Refining a nanobody against a DUF6673 family protein

The target is a DUF6673 family protein from Clostridium botulinum: MLINNVEIEDLDLLDADVAERYQGALEKMEKAEKIETTNLSEIIRHECGKVFDFLNEVFGEGTDKKIFGNKTNYGECENAFKQLIDYANKEVKNITKKFK

The starting nanobody, numbered sequentially along its chain: EVQLVESGGGLVQPGGSLRLSCAASGFTISSYNMAWFRQAPGKEREFVAESFIFGSTLYGASVVGRFTMSRDDSKNTVYLQMNSLRAEDTAVYYCAAKKGGNILGPFDYWGQGTLVTVSS

The predicted pose of the binder on its target:
């Protein structure tokens, strides 16, 4: 699959282990610390860090570096997360559609 | 049609509290950065708070520690809890929404505003 035009392994949500990692990563992100600050740089680093951790848990260590390199850019991180979630939701719909 | 509708403004004494609401329609706030701005008479619009899609909040220095922004995606609504209000908090408060990417870029949607007056 393509995330920010970087090819990574497909997310196979029919595999129980993959589905467990994906759901666990979503729960960790939802429960992750939510900071309140006046510092924009701290917001960017904290929010991007959530996306880095999410990708590395789902696809393995180093996935964040593969997609983002050494950059910590909020727009790139948000787009990557949205692309992955959209891909995952589309796969669930396609699976359900095939069994109707 | 996209709409943002603020409510909860009013007259309050110094040291008091108010809770503002902003109900969104025509889009789902879960994929948007939501923000509060305010404008006092004769002043430029001032940033108050911005809620990011992963839940962290950026506050303006003049309100940090006194105001708390929150969102309820199930009601498609954002809130601004304003505590320890001061006369200088008197302004029209605006809700705004931005589809993600640019943290400091222009906001796509704006509400009509709700007036908050802090006076004895």
């Amino acid at each position: 699959m393509l995330i920010n035009n970087v090819e990574i392994e497909d997310l196979d949500l029919l595999d129980a282990d993959v589905a467990e990692r994906y759901q666990g990563a979503l729960e960790k992100m939802e429960k992750a610390e939510k900071i309140e600050t006046t510092n924009l740089s701290e917001i960017i680093r904290h929010e991007c860090g959530k996306v880095f951790d999410f990708l590395n848990e789902v696809f393995g260590e180093g996935t964040d570096k593969k997609i983002f390199g050494n950059k910590t850019n909020y727009g790139e991180c948000e787009n990557a997360f949205k692309q992955l979630i959209d891909y995952a939701n589309k796969e669930v719909k396609n699976i359900t559609k095939k069994f109707k | 049609e996209v709409q943002l509708v603020e409510s909860g403004g009013g007259l309050v004494q110094p040291g008091g509290s108010l809770r503002l609401s902003c109900a969104a329609s025509g889009f789902t706030i879960s994929s948007y950065n939501m923000a509060w701005f305010r404008q006092a008479p004769g002043k430029e619009r001032e940033f108050v708070a911005e809620s990011f899609i992963f839940g962290s909040t950026l506050y303006g220095a003049s309100v940090v520690g006194r105001f708390t922004m929150s969102r309820d995606d199930s009601k498609n609504t954002v809130y601004l809890q304003m505590n320890s209000l001061r006369a200088e908090d008197t302004a029209v408060y605006y809700c705004a929404a931005k589809k993600g990417g640019n943290i400091l870029g222009p906001f796509d949607y704006w509400g009509q505003g709700t007036l908050v007056t802090v006076s004895s």

All structures and changes in binding described here are computed, not observed.

Round 1 makes Ser56Pro + Tyr59Ala in the binder's CDR2. Ser56 hydrogen-bonds to the target's Glu47 and Ile35 backbone, while Tyr59 rests on Glu36 and pairs backbones with Thr37. Against the starting design, predicted binding is far weaker. No reliable pose emerges. Proline removes a hydroxyl and a backbone NH, and alanine removes a ring, so either could be responsible.

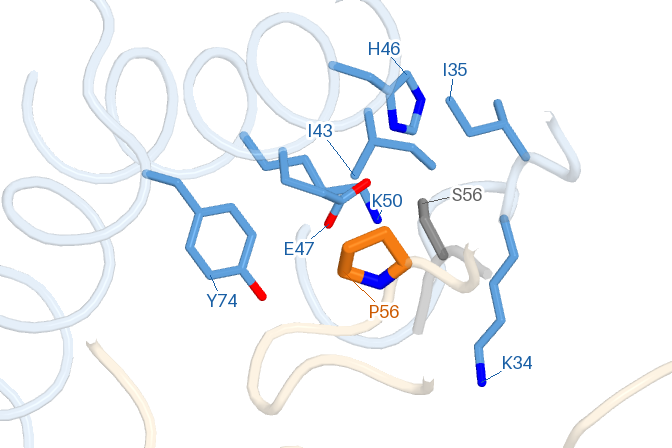
Ser56Pro near the target's Ile35 and Glu47, with the old side chain gray, the new one orange and target residues blue. Each close-up shows one of several predicted models, with close polar atoms joined by dashes; the discussion ignores those that don't recur across predictions.

Round 2 tries Phe54Met + Tyr59Trp. Phe54, also in CDR2, nestles among the target's Met29, Glu47, Val51 and Phe81, and Tyr59 lies on Glu36. Our model suggests that the pair hinders recognition of the target. Trp59 adds a hydrogen bond to Glu36, but Met54 touches only Glu47. The lost hydrophobic contacts are the likelier cause.

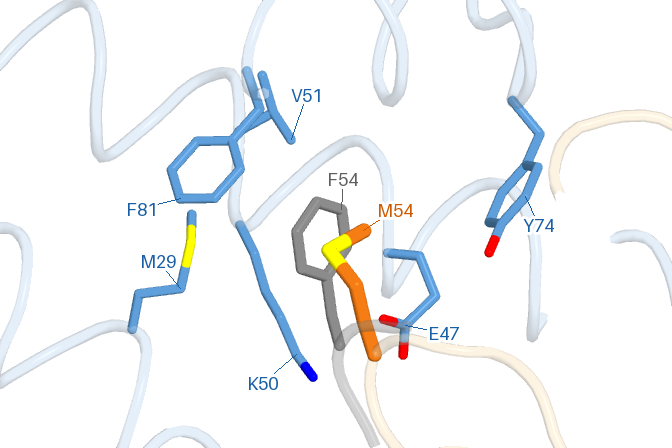
Phe54Met beside the target's Met29, Glu47, Val51 and Phe81.

Round 3 combines Leu58Asn + Gly100Lys. Leu58 in CDR2 contacts the target's Thr38, Asn39, Leu40 and Ile43, while Gly100 in CDR3 only grazes Glu78 and Lys82. Relative to the running best, this variant is predicted to bind far worse. The model cannot place it with confidence. A polar amide may be ill suited to Leu40 and Ile43, though the lysine could contribute.

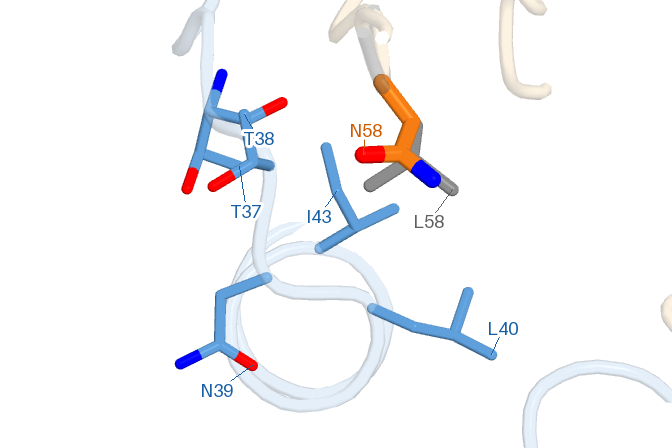
Leu58Asn near the target's Thr38, Leu40 and Ile43.

Round 4 makes Leu58Met + Ile103Leu, altering the same leucine and a CDR3 residue that leans on the target's Leu40, Ile44 and Tyr74. Predicted binding is weaker than for the running best. Leu103 keeps those partners, but Met58 loses Asn39, and the binder's Ser56 trades its hydrogen bond to Ile35 for a backbone bond to Glu47. Shape may matter here as well as hydrophobicity.

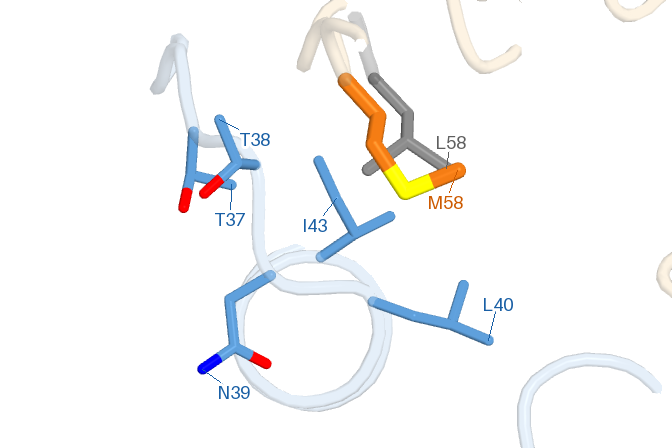
Leu58Met near the target's Asn39, Leu40 and Ile43.

Round 5 tests Gly55Asn + Ser56Gln. Gly55 sits at the margin of the target's Lys34 and Glu47, and Ser56 bridges Ile35 and Glu47. Our model suggests that these changes greatly hinder recognition. No dependable pose is found, perhaps because this part of CDR2 has little room for larger side chains.

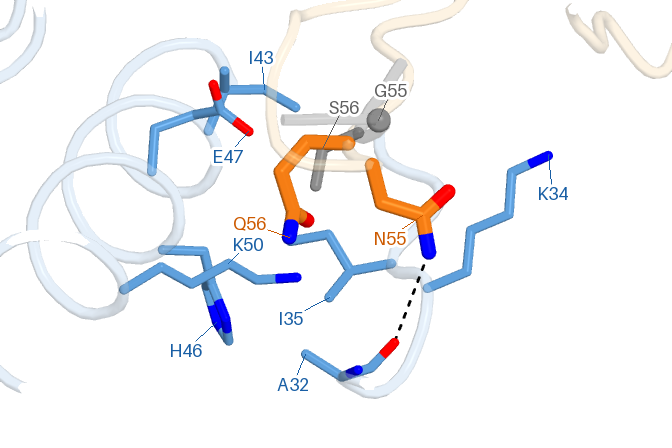
Gly55Asn + Ser56Gln near the target's Lys34, Ile35 and Glu47.

Round 6 introduces Ile53Leu + Gly100Arg. Ile53 in CDR2 rests against the target's Glu78, which Gly100 hardly reaches. Relative to the running best, the variant is predicted to bind better, and both changes are kept. Leu53 adds side-chain contact and a backbone hydrogen bond with Tyr74, and Arg100 forms a salt bridge with Glu78. Together these plausibly outweigh a lost backbone bond from the binder's Phe54 to the target's Lys50.

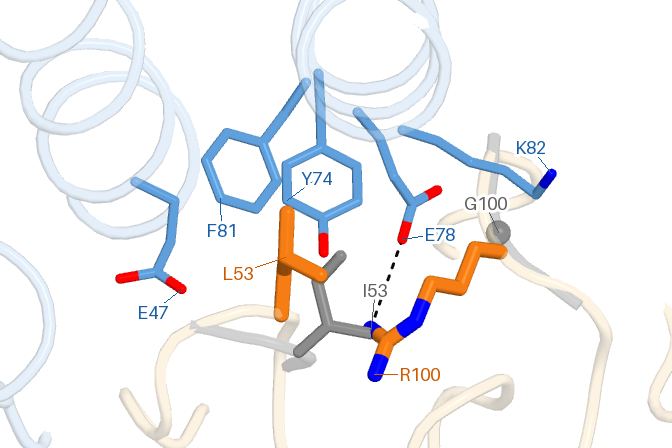
Ile53Leu + Gly100Arg beside the target's Tyr74 and Glu78.

Round 7 makes Leu58Ile + Gly101Pro. Leu58 spans the target's Thr38 to Leu40 and Ile43, and the backbone of Gly101 hydrogen-bonds to Glu78. Compared with the running best, computed binding is weaker. Ile58 no longer reaches Ile43, and Pro101, lacking a backbone NH, touches Gly75 instead of bonding to Glu78. Either loss could explain the result.

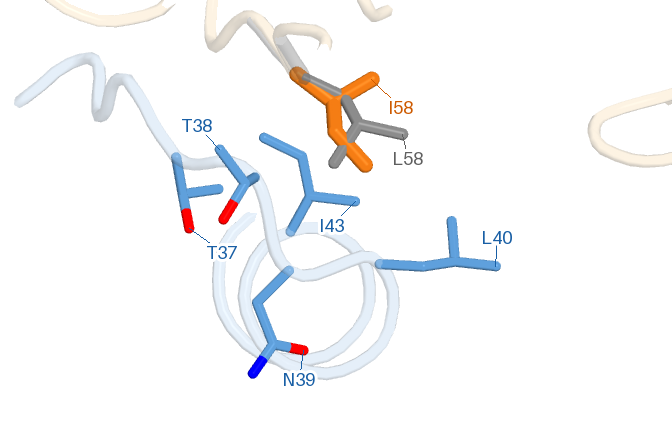
Leu58Ile near the target's Leu40 and Ile43.

Round 8 tries Asn33Arg + Ile103Thr. Asn33 in CDR1 now only brushes the target's Tyr74 and Glu78, while Ile103 contacts Leu40, Ile44 and Tyr74. Our model suggests that the pair enhances recognition, and it carries forward. Arg33 merely skims Glu78 and Thr103 has no lasting contact, so their own contacts do not explain the gain. CDR2 may settle more closely: Leu53 gains the target's Phe81 and a backbone bond to Glu47, and Ser56 gains Ile43.

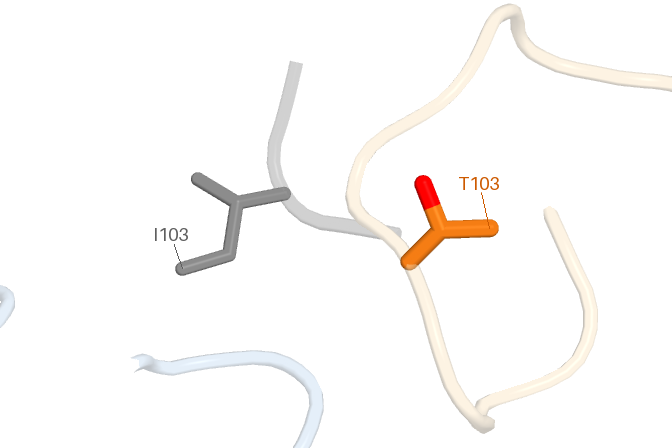
Ile103Thr, with the old binder laid onto the new pose and no target residue close enough to draw.

Round 9 combines Ser56Ala + Thr57Asn. Ser56 hydrogen-bonds to the target's Ile35 and Glu47, and Thr57 pairs backbones with Ile35 and Thr37. Relative to the running best, this variant is expected to bind worse. Asn57 keeps the pairing and adds a bond to Glu36, and other hydrogen bonds appear nearby. However, Ala56 lacks the hydroxyl and the binder's Leu53 loses the target's Tyr74, suggesting a less favorable seating of the loop.

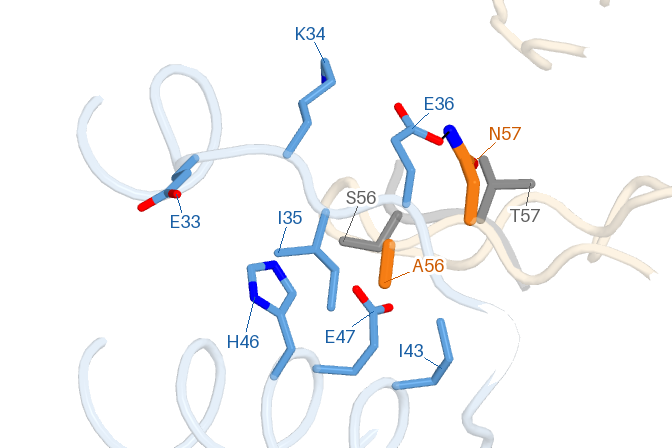
Ser56Ala + Thr57Asn beside the target's Ile35, Glu36 and Glu47.

Round 10 makes Leu53Met + Leu104Thr. Leu53 lies against the target's Tyr74, Glu78 and Phe81, while Leu104 in CDR3 scarcely meets Tyr74. Predicted binding is stronger, making this the running best. Met53 exchanges Phe81 for Cys77 and retains its backbone bonds, Thr104 makes no persistent contact, and the binder's Arg33 now lies on the target's Tyr74. Flexible methionine may fit this helical surface better, although its effect is not isolated.

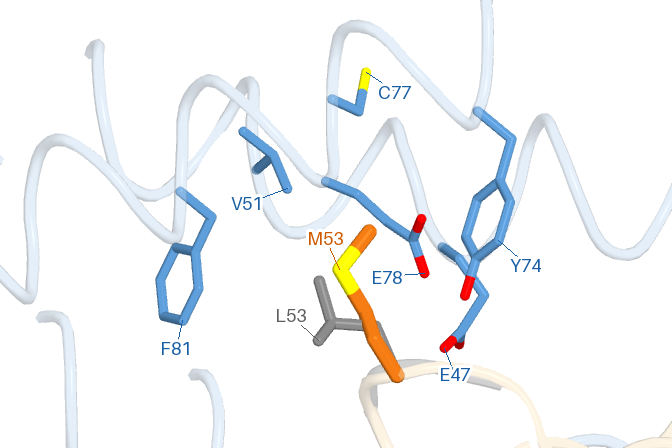
Leu53Met among the target's Tyr74, Cys77, Glu78 and Phe81.

Round 11 tests Arg100Asn + Asn102Gln in CDR3. Arg100 has a salt bridge to the target's Glu78 and a hydrogen bond to Tyr74, while Asn102 grazes Asn79. Our model suggests that the changes hinder recognition. Asn100 touches Glu78 and Lys82 without either bond, Gln102 stays peripheral, and the binder's Arg33 loses a salt bridge it had formed with Glu78. Lost charge pairing is the likely cost.

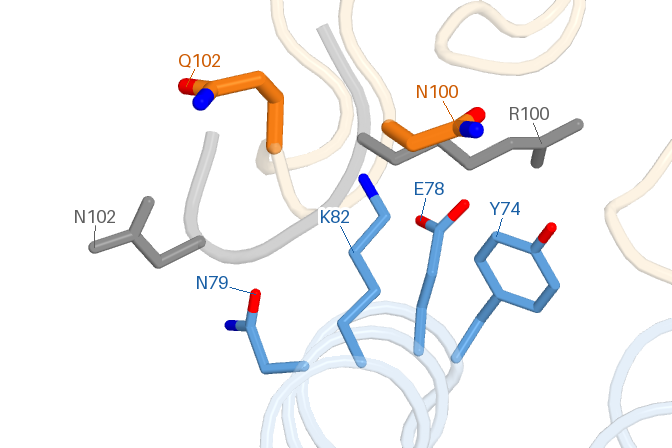
Arg100Asn + Asn102Gln near the target's Tyr74, Glu78 and Asn79.

Round 12 introduces Arg33Gln + Leu58Val. Arg33 engages the target's Tyr74 and Glu78, and Leu58 covers Thr37 to Leu40 plus Ile43. Relative to the running best, the variant is predicted to bind far worse. Neutral Gln33 hardly reaches its partners, the shorter Val58 keeps only Ile43, and the binder's Arg100 loses its bond to Tyr74. Both patches appear to suffer.

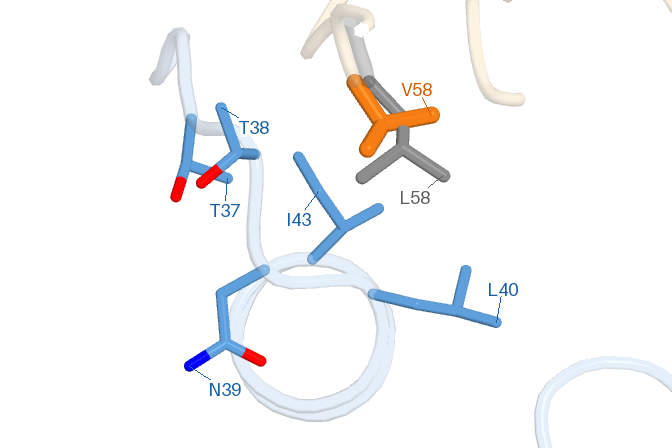
Leu58Val near the target's Thr38, Leu40 and Ile43.

Round 13 makes Phe54Tyr + Leu58Asn. Phe54 occupies the target pocket lined by Met29, Val51 and Phe81, and Leu58 sits against Leu40 and Ile43. Against the running best, predicted binding is far weaker. No convincing pose results. Both changes bring polar groups to hydrophobic surfaces, but Leu58Asn also accompanied the lost pose in round 3, so the tyrosine's part is uncertain.

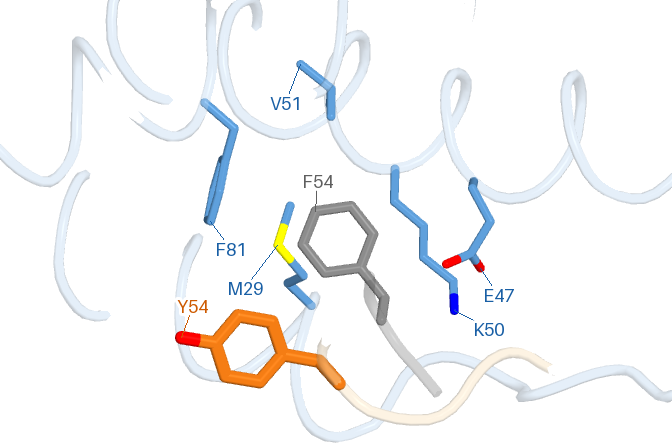
Phe54Tyr, laid onto the earlier design's pose, near the target's Met29, Val51 and Phe81.

Round 14 tries Thr57Val + Tyr59Arg. Both original residues pair backbones with the target strand from Ile35 to Thr37, and Tyr59 also covers Glu36. Our model suggests that the pair greatly hinders recognition. Yet the pairing survives, Val57 touches Glu36, and Arg59 forms a salt bridge with it. The binder's Leu58 loses Thr37, but the contacts do not account for so large a drop.

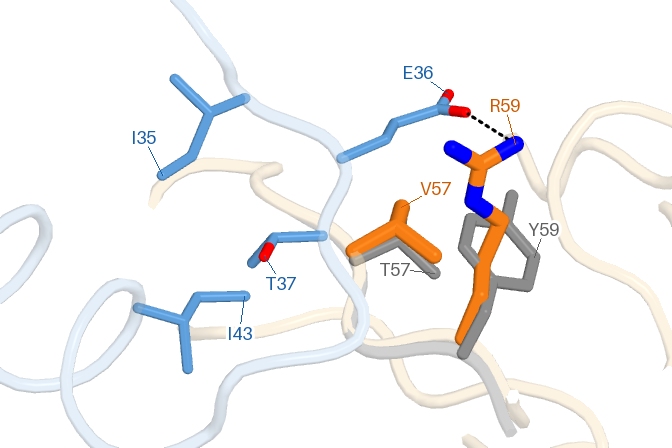
Thr57Val + Tyr59Arg along the target's Ile35, Glu36 and Thr37.

Round 15 combines Phe54Trp + Thr57Ile. Phe54 fills the pocket by the target's Met29 and Phe81, while Thr57 binds the strand through its backbone. Relative to the running best, this variant is expected to bind worse. Ile57 preserves the pairing and Trp54 reaches further, to Tyr74 and Glu78. The larger ring may displace its neighbors, since the binder's Arg33 loses its salt bridge and Phe52 and Met53 lose interactions with the target's Glu47.

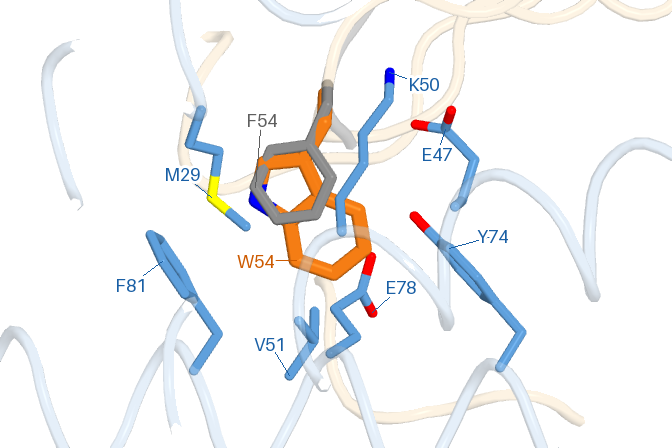
Phe54Trp among the target's Met29, Tyr74, Glu78 and Phe81.

Round 16 makes Arg33Asn + Arg100Gly, restoring the starting residues in place of the arginines that pair with the target's Glu78. Computed binding is weaker than for the running best. Asn33 hydrogen-bonds to Tyr74, but both salt bridges vanish, as does the backbone bond from the binder's Met53 to the target's Glu47. This supports a joint role for the arginines without ranking them.

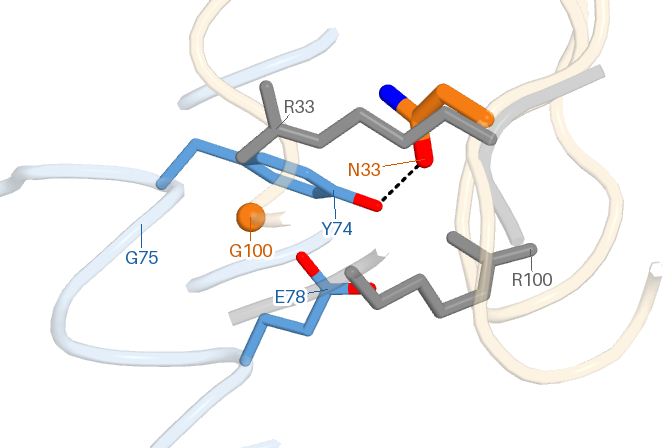
Arg33Asn + Arg100Gly near the target's Tyr74 and Glu78.

Round 17 tests Phe52Glu + Tyr59Phe. Phe52 in CDR2 contacts the target's Ile43, Glu47 and Tyr74, and Tyr59 lies on Glu36. Our model suggests that these changes severely hinder recognition. The complex has no trustworthy pose. A negative charge beside Glu47 and the nonpolar Ile43 seems a likelier cause than the missing tyrosine hydroxyl.

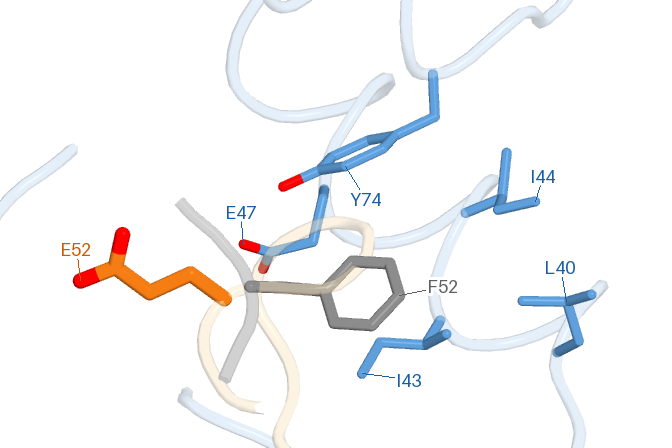
Phe52Glu, laid onto the earlier design's pose, near the target's Ile43, Glu47 and Tyr74.

The best design overall comes from round 10 and carries Asn33Arg + Ile53Met + Gly100Arg + Ile103Thr + Leu104Thr. Its interface is modelled with confidence, and it is predicted to bind far better than the start.

Its sequence is: EVQLVESGGGLVQPGGSLRLSCAASGFTISSYRMAWFRQAPGKEREFVAESFMFGSTLYGASVVGRFTMSRDDSKNTVYLQMNSLRAEDTAVYYCAAKKRGNTTGPFDYWGQGTLVTVSS

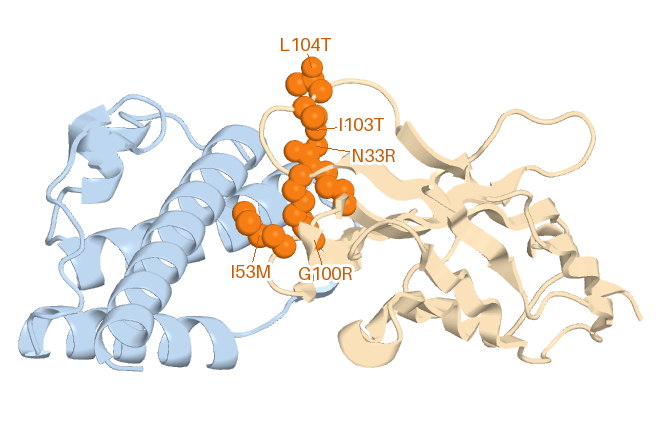
The final complex, with the target pale blue, the binder pale orange and side chains that differ from the start as orange spheres.

The predictions favor a binder anchored by CDR2, though changes always came in pairs, so preferences at single positions are inferences. Phe52 suits the target's Ile43 and Tyr74, Met53 the surface around Cys77, Phe54 the pocket of Met29, Val51 and Phe81, and Leu58 the patch at Leu40 and Ile43. The binder's Gly55 and Ser56 are best left small, with the serine hydroxyl available to the target's Ile35 and Glu47. Thr57 and Tyr59 hold the target strand through their backbones, yet no variant replacing either is predicted to improve binding.

Around the target's Glu78, the predictions favor arginines at binder positions 33 and 100 and a free backbone NH at Gly101, while positions 103 and 104 can be threonines without steady contacts. They disfavor reshaping the side chains at 54 and 58, putting polar or acidic groups on the hydrophobic patches, placing proline at 56 or 101, and adding contacts at the expense of those already made.